# Fitting a minibinder to a helical patch

The surface this binder covers is mostly helical, a patch where leucine, alanine and aromatic side chains lie among positively charged arginines. It belongs to a carboxymuconolactone decarboxylase-like domain-containing protein.

The target sequence, which may be one domain of that protein: MARISLSPPRTLFFRAMEWYSKRAYGKVLDPGRAMAHHRRALWAYLRFEQSVAKWNKLDGDLKALAVMASAASIGCSWCMDFGYWENHGRGMDPRKLHDVPLWRESEVYTPLERDVMAYAEAVTANPPEVDDEIADRLLARLGEAAFVELTMMVAVENLRSRFNSAMGLTSQGFKASCELREGPVRRA

The starting design, a 68-residue minibinder: DDEFDEDLRKELKEALENFIEELAKSGDYEGVEFFMELYDELEDNPYDNEDAREFIEFLRFLADEMKN

Modelled complex:
């Protein structure tokens, strides 16, 4: 159960955001409802996320894995639900999205993808325990701009996942909608 | 504090009218209906100046998103 009412004041701003959210995502996002009790925070956050959405130096699939590994490590079920749906909608391999919580036990990932998820977990740890060898490999393979974006996306997901988890937010059925339209994910 | 801001009210109505026009041009008639209801409510319902400013900014933000 959420710690805060998911019925914020129905300002003109919030009503417009509900309309947009339904068009963009098919439903109003609970993180937006929770944050809307503080309109300045919500507006600043929306502008920030709009900027984040335009970052394009890191490969989209690597970014998805970093984000979802961070979310799984923190235990944000809302983030895992939404992350699956968002990246499935971009055409990402459903097996890679499904296996993130136990990626070490999965054979569907490349060595680079494994390094990305290991890095995301290390940056997310408290205190962070980044292995120099993994970081050096990622920097060498990705280059400076993409490595910065990788690190920034992990930090951004820490913000998202800690807020959502602290507010007691849980899944909104995003992943389930993919499974109904596509059918069961087949194991290879 | 601002008890009545005629310039802000005019700006709000213009921003909303412009956004409704953009929705109509894009064929989003469900969106037109939604925002026409909000427009009609401005005549009968009070709103605070901060909400109006935030709403205007958000409509402009959405309009920019639609031009891509």
């Amino acid at each position: 159960m959420a710690r805060i009412s998911l019925s914020p004041p129905r300002t003109l701003f919030f009503r417009a955001m509900e309309w947009y959210s339904k068009r963009a995502y098919g439903k109003v996002l609970d993180p937006g409802r929770a944050m809307a009790h503080h309109r300045r925070a919500l507006w600043a956050y929306l502008r920030f996320e709009q900027s984040v959405a335009k970052w394009n130096k890191l490969d989209g699939d690597l970014k998805a894995l970093a984000v979802m590994a961070s979310a799984a490590s923190i235990g944000c079920s809302w983030c895992m639900d939404f992350g699956y749906w968002e990246n499935h909608g971009r055409g990402m391999d459903p097996r890679k999205l499904h296996d993130v919580p136990l990626w070490r036990e999965s054979e569907v990932y490349t060595p680079l993808e494994r390094d990305v998820m290991a890095y995301a977990e290390a940056v997310t740890a408290n205190p962070p325990e980044v292995d120099d060898e993994i970081a050096d490999r990622l920097l060498a393979r990705l280059g400076e701009a993409a490595f910065v974006e990788l690190t920034m996306m992990v930090a951004v997901e820490n913000l998202r996942s800690r807020f959502n988890s602290a507010m007691g937010l849980t899944s909104q059925g995003f992943k389930a909608s993919c499974e109904l339209r596509e059918g069961p994910v087949r194991r290879a | 504090d601002d008890e009545f801001d005629e310039d802000l009210r005019k700006e709000l109505k213009e921003a909303l009218e412009n956004f409704i026009e953009e929705l109509a041009k894009s064929g989003d008639y469900e969106g037109v209906e939604f925002f026409m209801e909000l427009y009609d409510e401005l005549e009968d319902n009070p709103y605070d100046n901060e909400d109006a400013r935030e709403f205007i900014e958000f409509l402009r933000f959405l309009a920019d998103e639609m031009k891509n």

All structures and effects on binding described here come from computation, not measurement. Each design makes replacements in the incumbent, the best binder so far, and is compared with it.

## Along the binder's helices

Problem: What does F61L, in binder helix 3, do to the starting design?

Solution: Predicted binding is essentially unchanged. Phenylalanine lies against target W43 and Q50, while the smaller leucine reaches only Q50. The ring's contact with the tryptophan appears dispensable, and the starting design remains the incumbent.

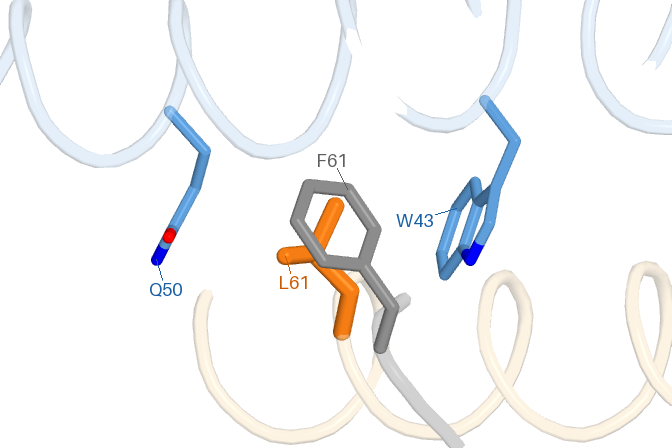
F61L beside target W43 and Q50, with the old side chain gray, the new one orange and target residues blue. In every panel, a dashed line is a polar contact in that particular model; the text counts only contacts that most of the models share.

Problem: How does L38A in helix 2 fare together with E65D in helix 3?

Solution: The calculation strongly disfavors the pair. Alanine gives up leucine's packing against target R15, and the shorter acid at 65 hydrogen-bonds to target Y20 instead of Q50. Target F13 also loses its backbone hydrogen bond to binder D51 and its contact with binder E54. This design alone cannot divide the blame.

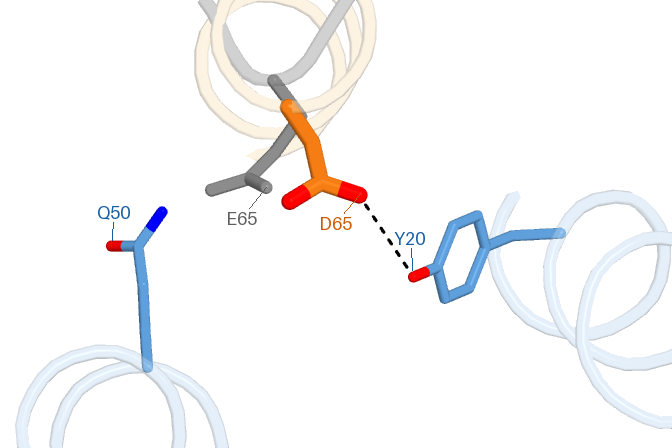
E65D with target Y20 and Q50.

Problem: What about L38A on its own?

Solution: Predicted binding is again much weaker, so this replacement is enough for a large loss. Alanine only grazes target R15, and binder D51 no longer rests against target L12. Leucine's bulk may help seat this part of the binder, a job a methyl group would do poorly.

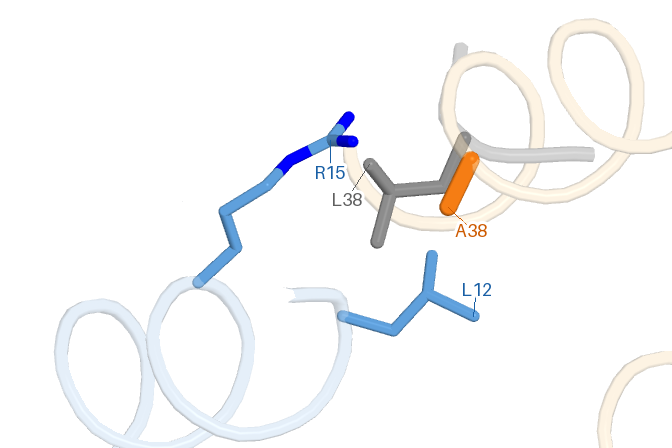
L38A with target L12 and R15.

Problem: What happens with L23K in helix 1 and E50W in helix 3?

Solution: Together they are expected to hurt. Lysine keeps leucine's contact with target W19, while tryptophan trades a salt bridge to target R40 for packing against R39. New links from binder E30 to target W19 and R23, and from binder F61 to target L46, do not compensate. The cost could lie in the lost charge pair or in making a hydrophobic position charged.

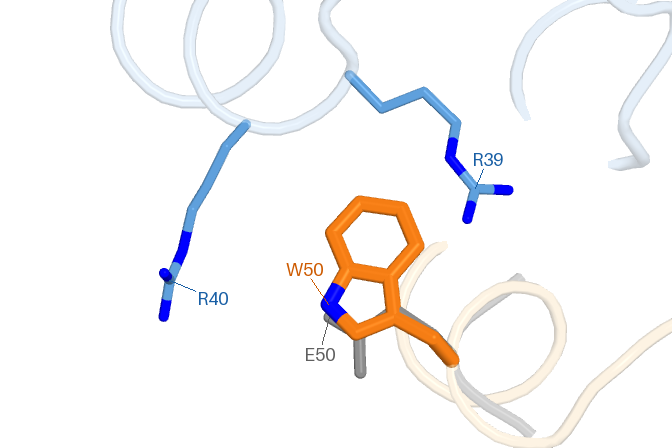
E50W with target R39 and R40.

Problem: How does the complex respond to F35V in helix 2 plus D51L in helix 3?

Solution: The pair is predicted to destabilize it. Valine loses phenylalanine's hold on target A16 and W19. Leucine at 51 touches target T11, F13 and R39, but its hydrocarbon side chain cannot reproduce aspartate's hydrogen bonds to the backbone of target L12 and F13. Either loss may matter, even though binder L38 gains contact with target A16, and binder N45 with target L12.

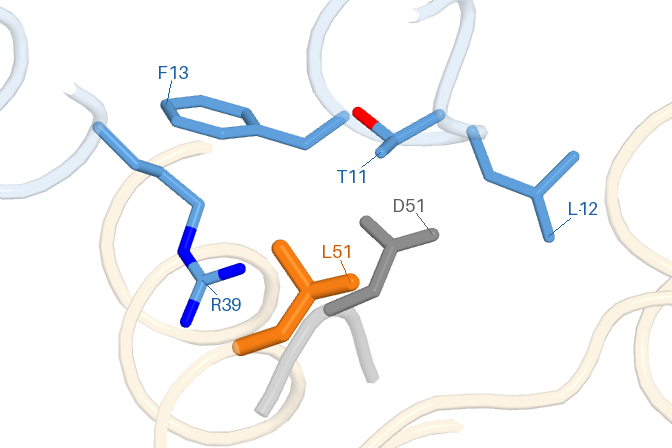
D51L among target T11, L12, F13 and R39.

## Helix 2 and the adjoining loop

Problem: What is the effect of Y29E, near the start of helix 2?

Solution: The calculation is indifferent. Neither side chain makes lasting contact with the target, which probably explains why swapping an aromatic ring for an acid matters so little. The incumbent stays.

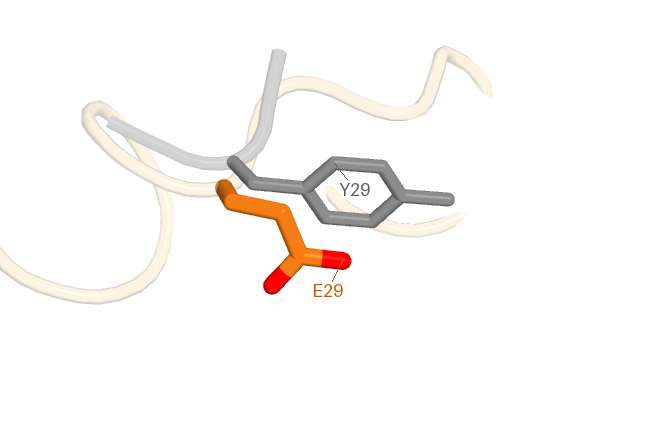
Y29E, with no target residue close enough to draw.

Problem: What follows from F34R in helix 2 and D48G in the loop?

Solution: By the model, this design is less likely to bind. Arginine keeps contact with target W19 but not R15, where like charges may repel, and glycine removes a salt bridge to target R39. Binder E65 picks up target Y20, while target F13 loses its hydrogen bond to binder D51 and its packing with binder E54. Neither replacement is isolated here.

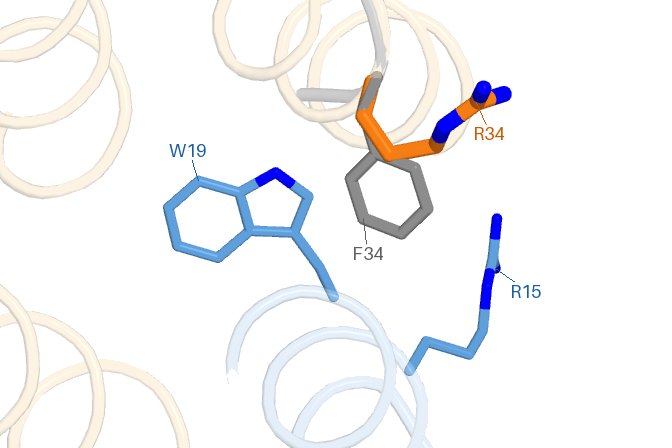
F34R with target R15 and W19.

Problem: How does the loop replacement Y47F compare with the incumbent?

Solution: Predicted binding holds level. Position 47 loses steady contact with target L12, binder L38 leaves target R15, and the salt bridge from binder E57 to target R47 opens. None of these seems essential, so the R15 contact alone does not explain the cost of L38A.

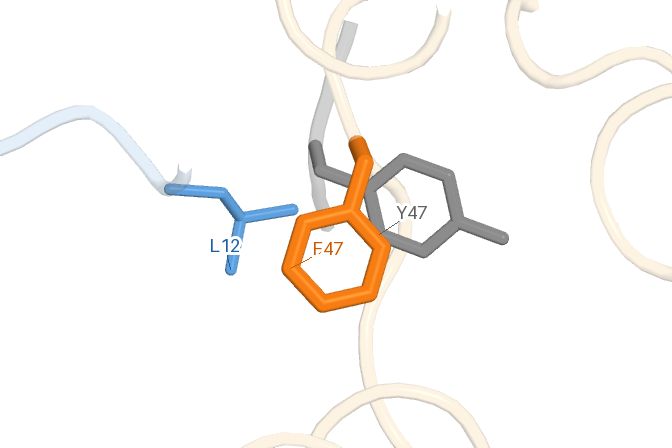
Y47F with target L12.

Problem: What do E41Y in helix 2 and Y47R in the loop do together?

Solution: The calculation disfavors them. Tyrosine at 41 merely brushes target R15, where glutamate forms a salt bridge, and arginine at 47 scarcely reaches target L12. Binder D48 also loses its bridge to target R39. Since Y47F sheds the L12 contact at no evident cost, the lost charge pairs are plausible causes.

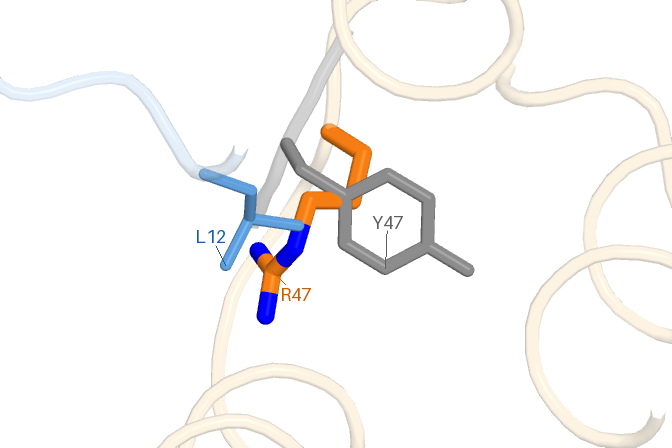
Y47R with target L12.

Problem: What does F34S do as a lone replacement in helix 2?

Solution: It is expected to hurt. Phenylalanine spans target R15 and W19, and the small, polar serine holds neither. Binder L38 gains contact with target L12, but that apparently cannot substitute for a broad ring lying against arginine and tryptophan.

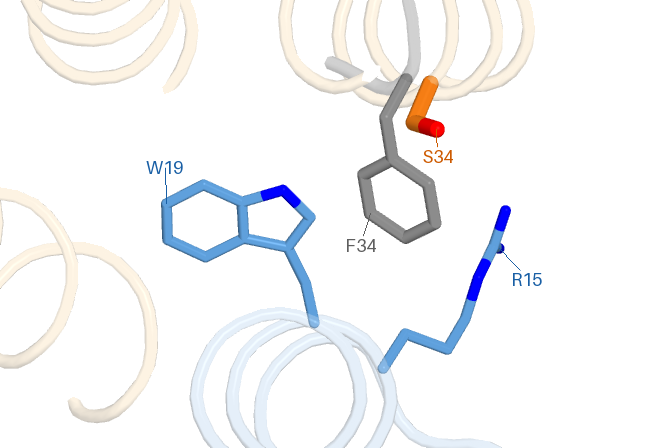
F34S with target R15 and W19.

Problem: How does the neighboring F35S fare when paired with E65K in helix 3?

Solution: Predicted binding is far weaker. Serine lets go of target A16 and W19, and lysine exchanges the hydrogen bond to target Q50 for a glancing touch on Y20. Binder F34 gains target A16, while binder L38 loses target R15. Lost hydrophobic cover and reversed charge may both contribute.

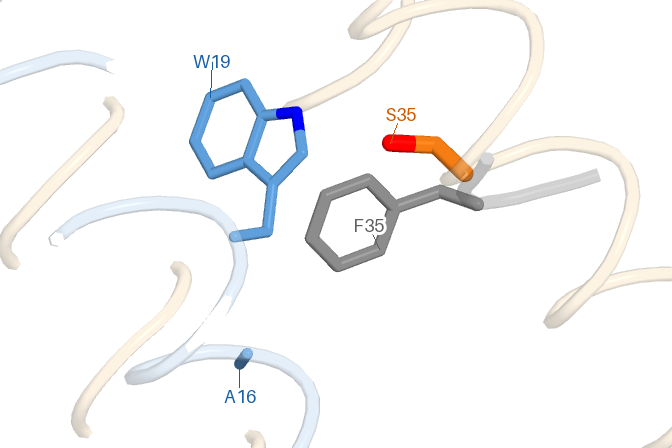
F35S with target A16 and W19.

Problem: What happens when helix 2 carries both F35H and L38F?

Solution: The combination is predicted to destabilize the complex. Histidine retains target W19 but loses A16, while the new phenylalanine spreads over target L12, R15 and A16. In the loop, binder Y47 and D48 lose target L12 and R39, respectively. A more polar ring at 35 or crowding at 38 could be responsible. The starting design is still the incumbent.

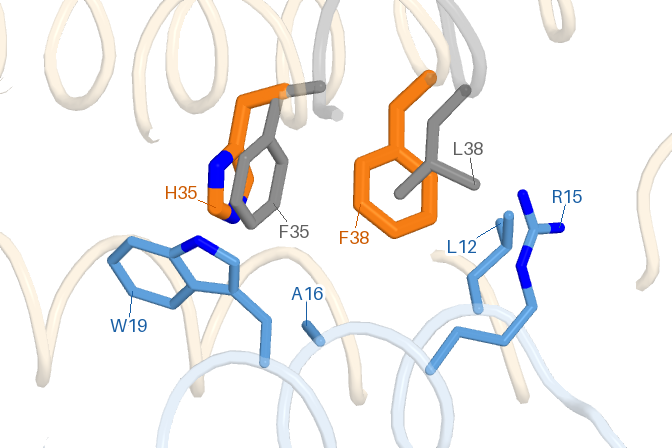
L38F and F35H with target L12, R15, A16 and W19.

## Helix 3 and the target's aromatic face

Problem: What comes of F55L and E57Q, both in helix 3?

Solution: The design is about as likely to bind as the incumbent, by the model. Leucine keeps target L12 but gives up F13 and A16. Glutamine preserves the hydrogen bond and packing with target W43, though without a charge it cannot form the salt bridge to R47. Binder L38 shifts from target R15 to L12. The surviving contacts seem sufficient.

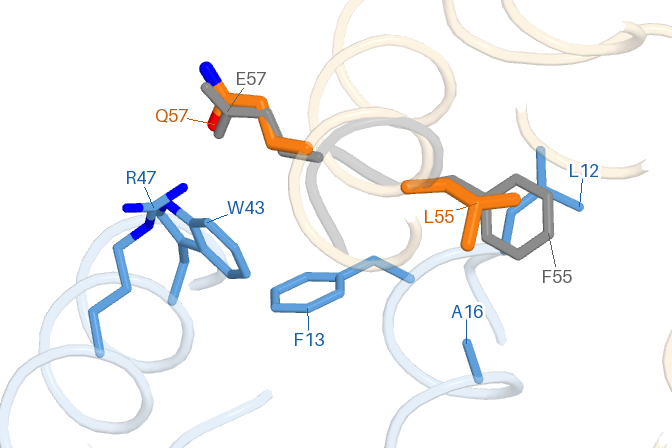
F55L and E57Q with target L12, F13, A16, W43 and R47.

Problem: And if F55L is paired with E65Q instead?

Solution: Predicted binding again stays about the same. Leucine holds only target L12, and glutamine skims target Y20 and Q50 without the former hydrogen bond. Binder L38 loses target R15, and binder D48 its salt bridge to target R39, so that bridge also looks optional. Neither replacement is carried forward.

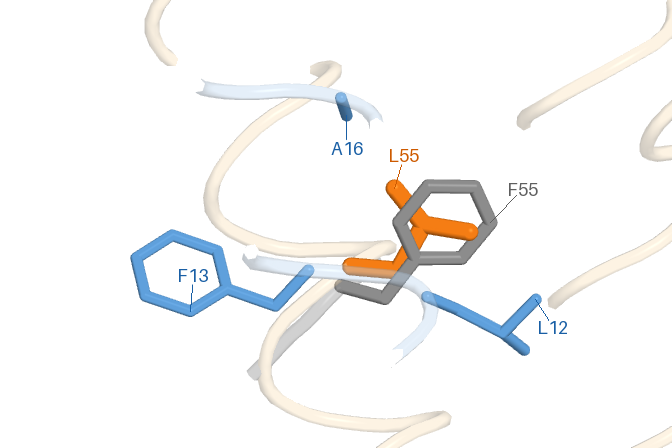
F55L with target L12, F13 and A16.

Problem: What do F34Y in helix 2 and F61M in helix 3 do together?

Solution: The calculation favors the pair, and this design becomes the incumbent. Tyrosine keeps the ring against target R15 and W19 and adds a hydrogen bond to the R15 backbone. Flexible methionine preserves the contacts with target W43 and Q50. The added bond is an appealing explanation, but neither replacement is tested alone.

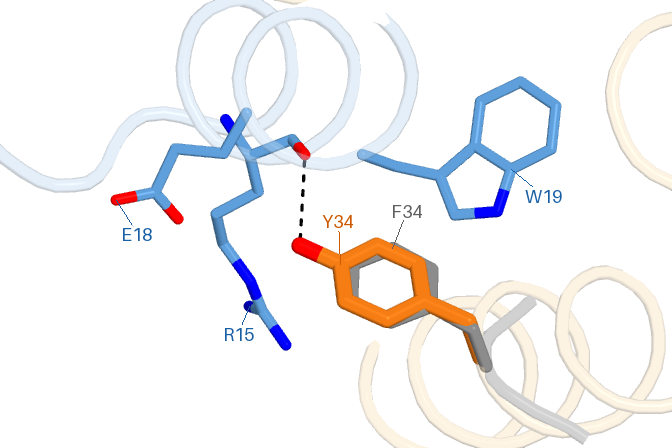
F34Y with target R15, E18 and W19.

Problem: With Y34 and M61 in place, what does E54L do in helix 3?

Solution: Predicted binding is stronger, and E54L joins the incumbent. Leucine forfeits glutamate's salt bridge to target R39, but still lies against F13 and R39 and now reaches W43. Binder E50 settles against target R39 and binder F58 against target L46, while binder E57 loses its bridge to target R47. A hydrophobic side chain probably suits the space between these aromatic rings better than an acid does.

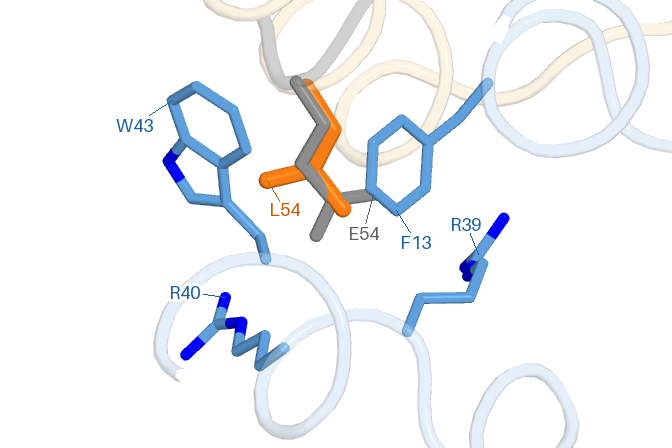
E54L with target F13, R39, R40 and W43.

Problem: How does F55L alone fare in this incumbent?

Solution: It is expected to make little difference, and is not kept. Leucine holds target L12 and F13 but loses A16, and binder L42 slips off target L12. As in the paired designs, a smaller hydrophobic side chain seems adequate at 55.

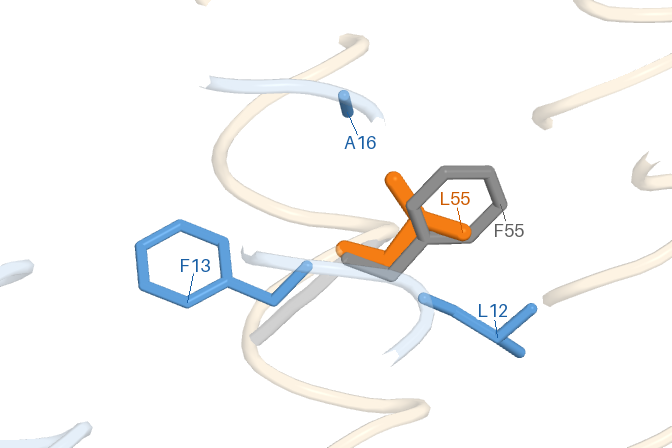
F55L beside target L12, F13 and A16.

Problem: What does F58I do, one turn along helix 3?

Solution: The calculation has no clear preference, so the incumbent stands. Isoleucine retains target F13, A16, M17 and W43 but misses Y20 and L46. The shared hydrophobic contacts may supply most of what this position contributes.

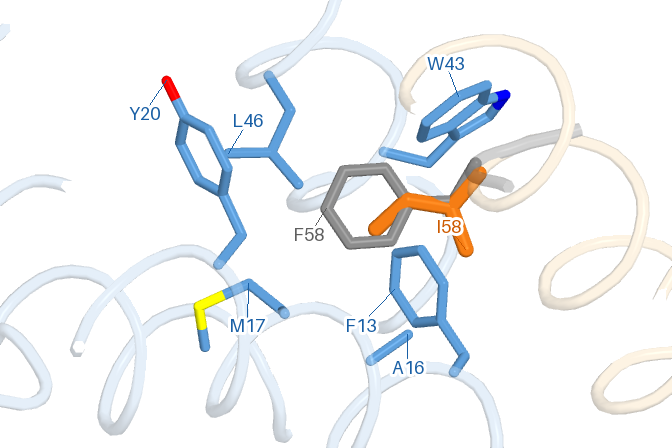
F58I among target F13, A16, M17, Y20, W43 and L46.

## The whole interface

The best design carries F34Y, E54L and F61M. Its predicted binding is much stronger than that of the start, and its interface is modelled with confidence.

Its sequence: DDEFDEDLRKELKEALENFIEELAKSGDYEGVEYFMELYDELEDNPYDNEDARLFIEFLRMLADEMKN

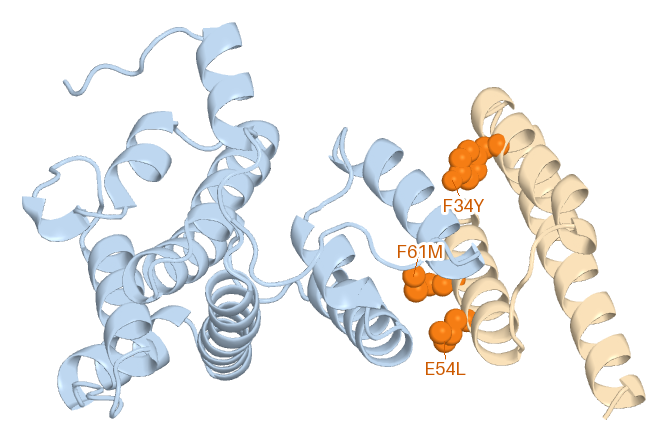
The final complex, with the target pale blue, the binder pale orange and the side chains changed by F34Y, E54L and F61M as orange spheres.

Against this target, the predictions favor substantial side chains on binder helix 2: an aromatic ring at 34 against target R15 and W19, phenylalanine at 35 over target A16 and W19, and leucine at 38. Tyrosine at 34, which adds a backbone hydrogen bond, is favored together with methionine at 61.

On helix 3, they favor leucine at 54 between target F13 and W43. Binder positions 55, 58 and 61 extend that hydrophobic face and each tolerates a nonaromatic, nonpolar residue. Binder D51, which bonds to the target backbone, and E41 and E50, which pair with target arginines, are prudent to keep, although the evidence for them, as for F35, comes only from paired replacements. The salt bridges from binder D48 and E57 appear expendable.

The clearest things to avoid are alanine at 38 and serine at 34, each disfavored by itself. Every design that puts a smaller or more polar residue at 35 also has weaker predicted binding.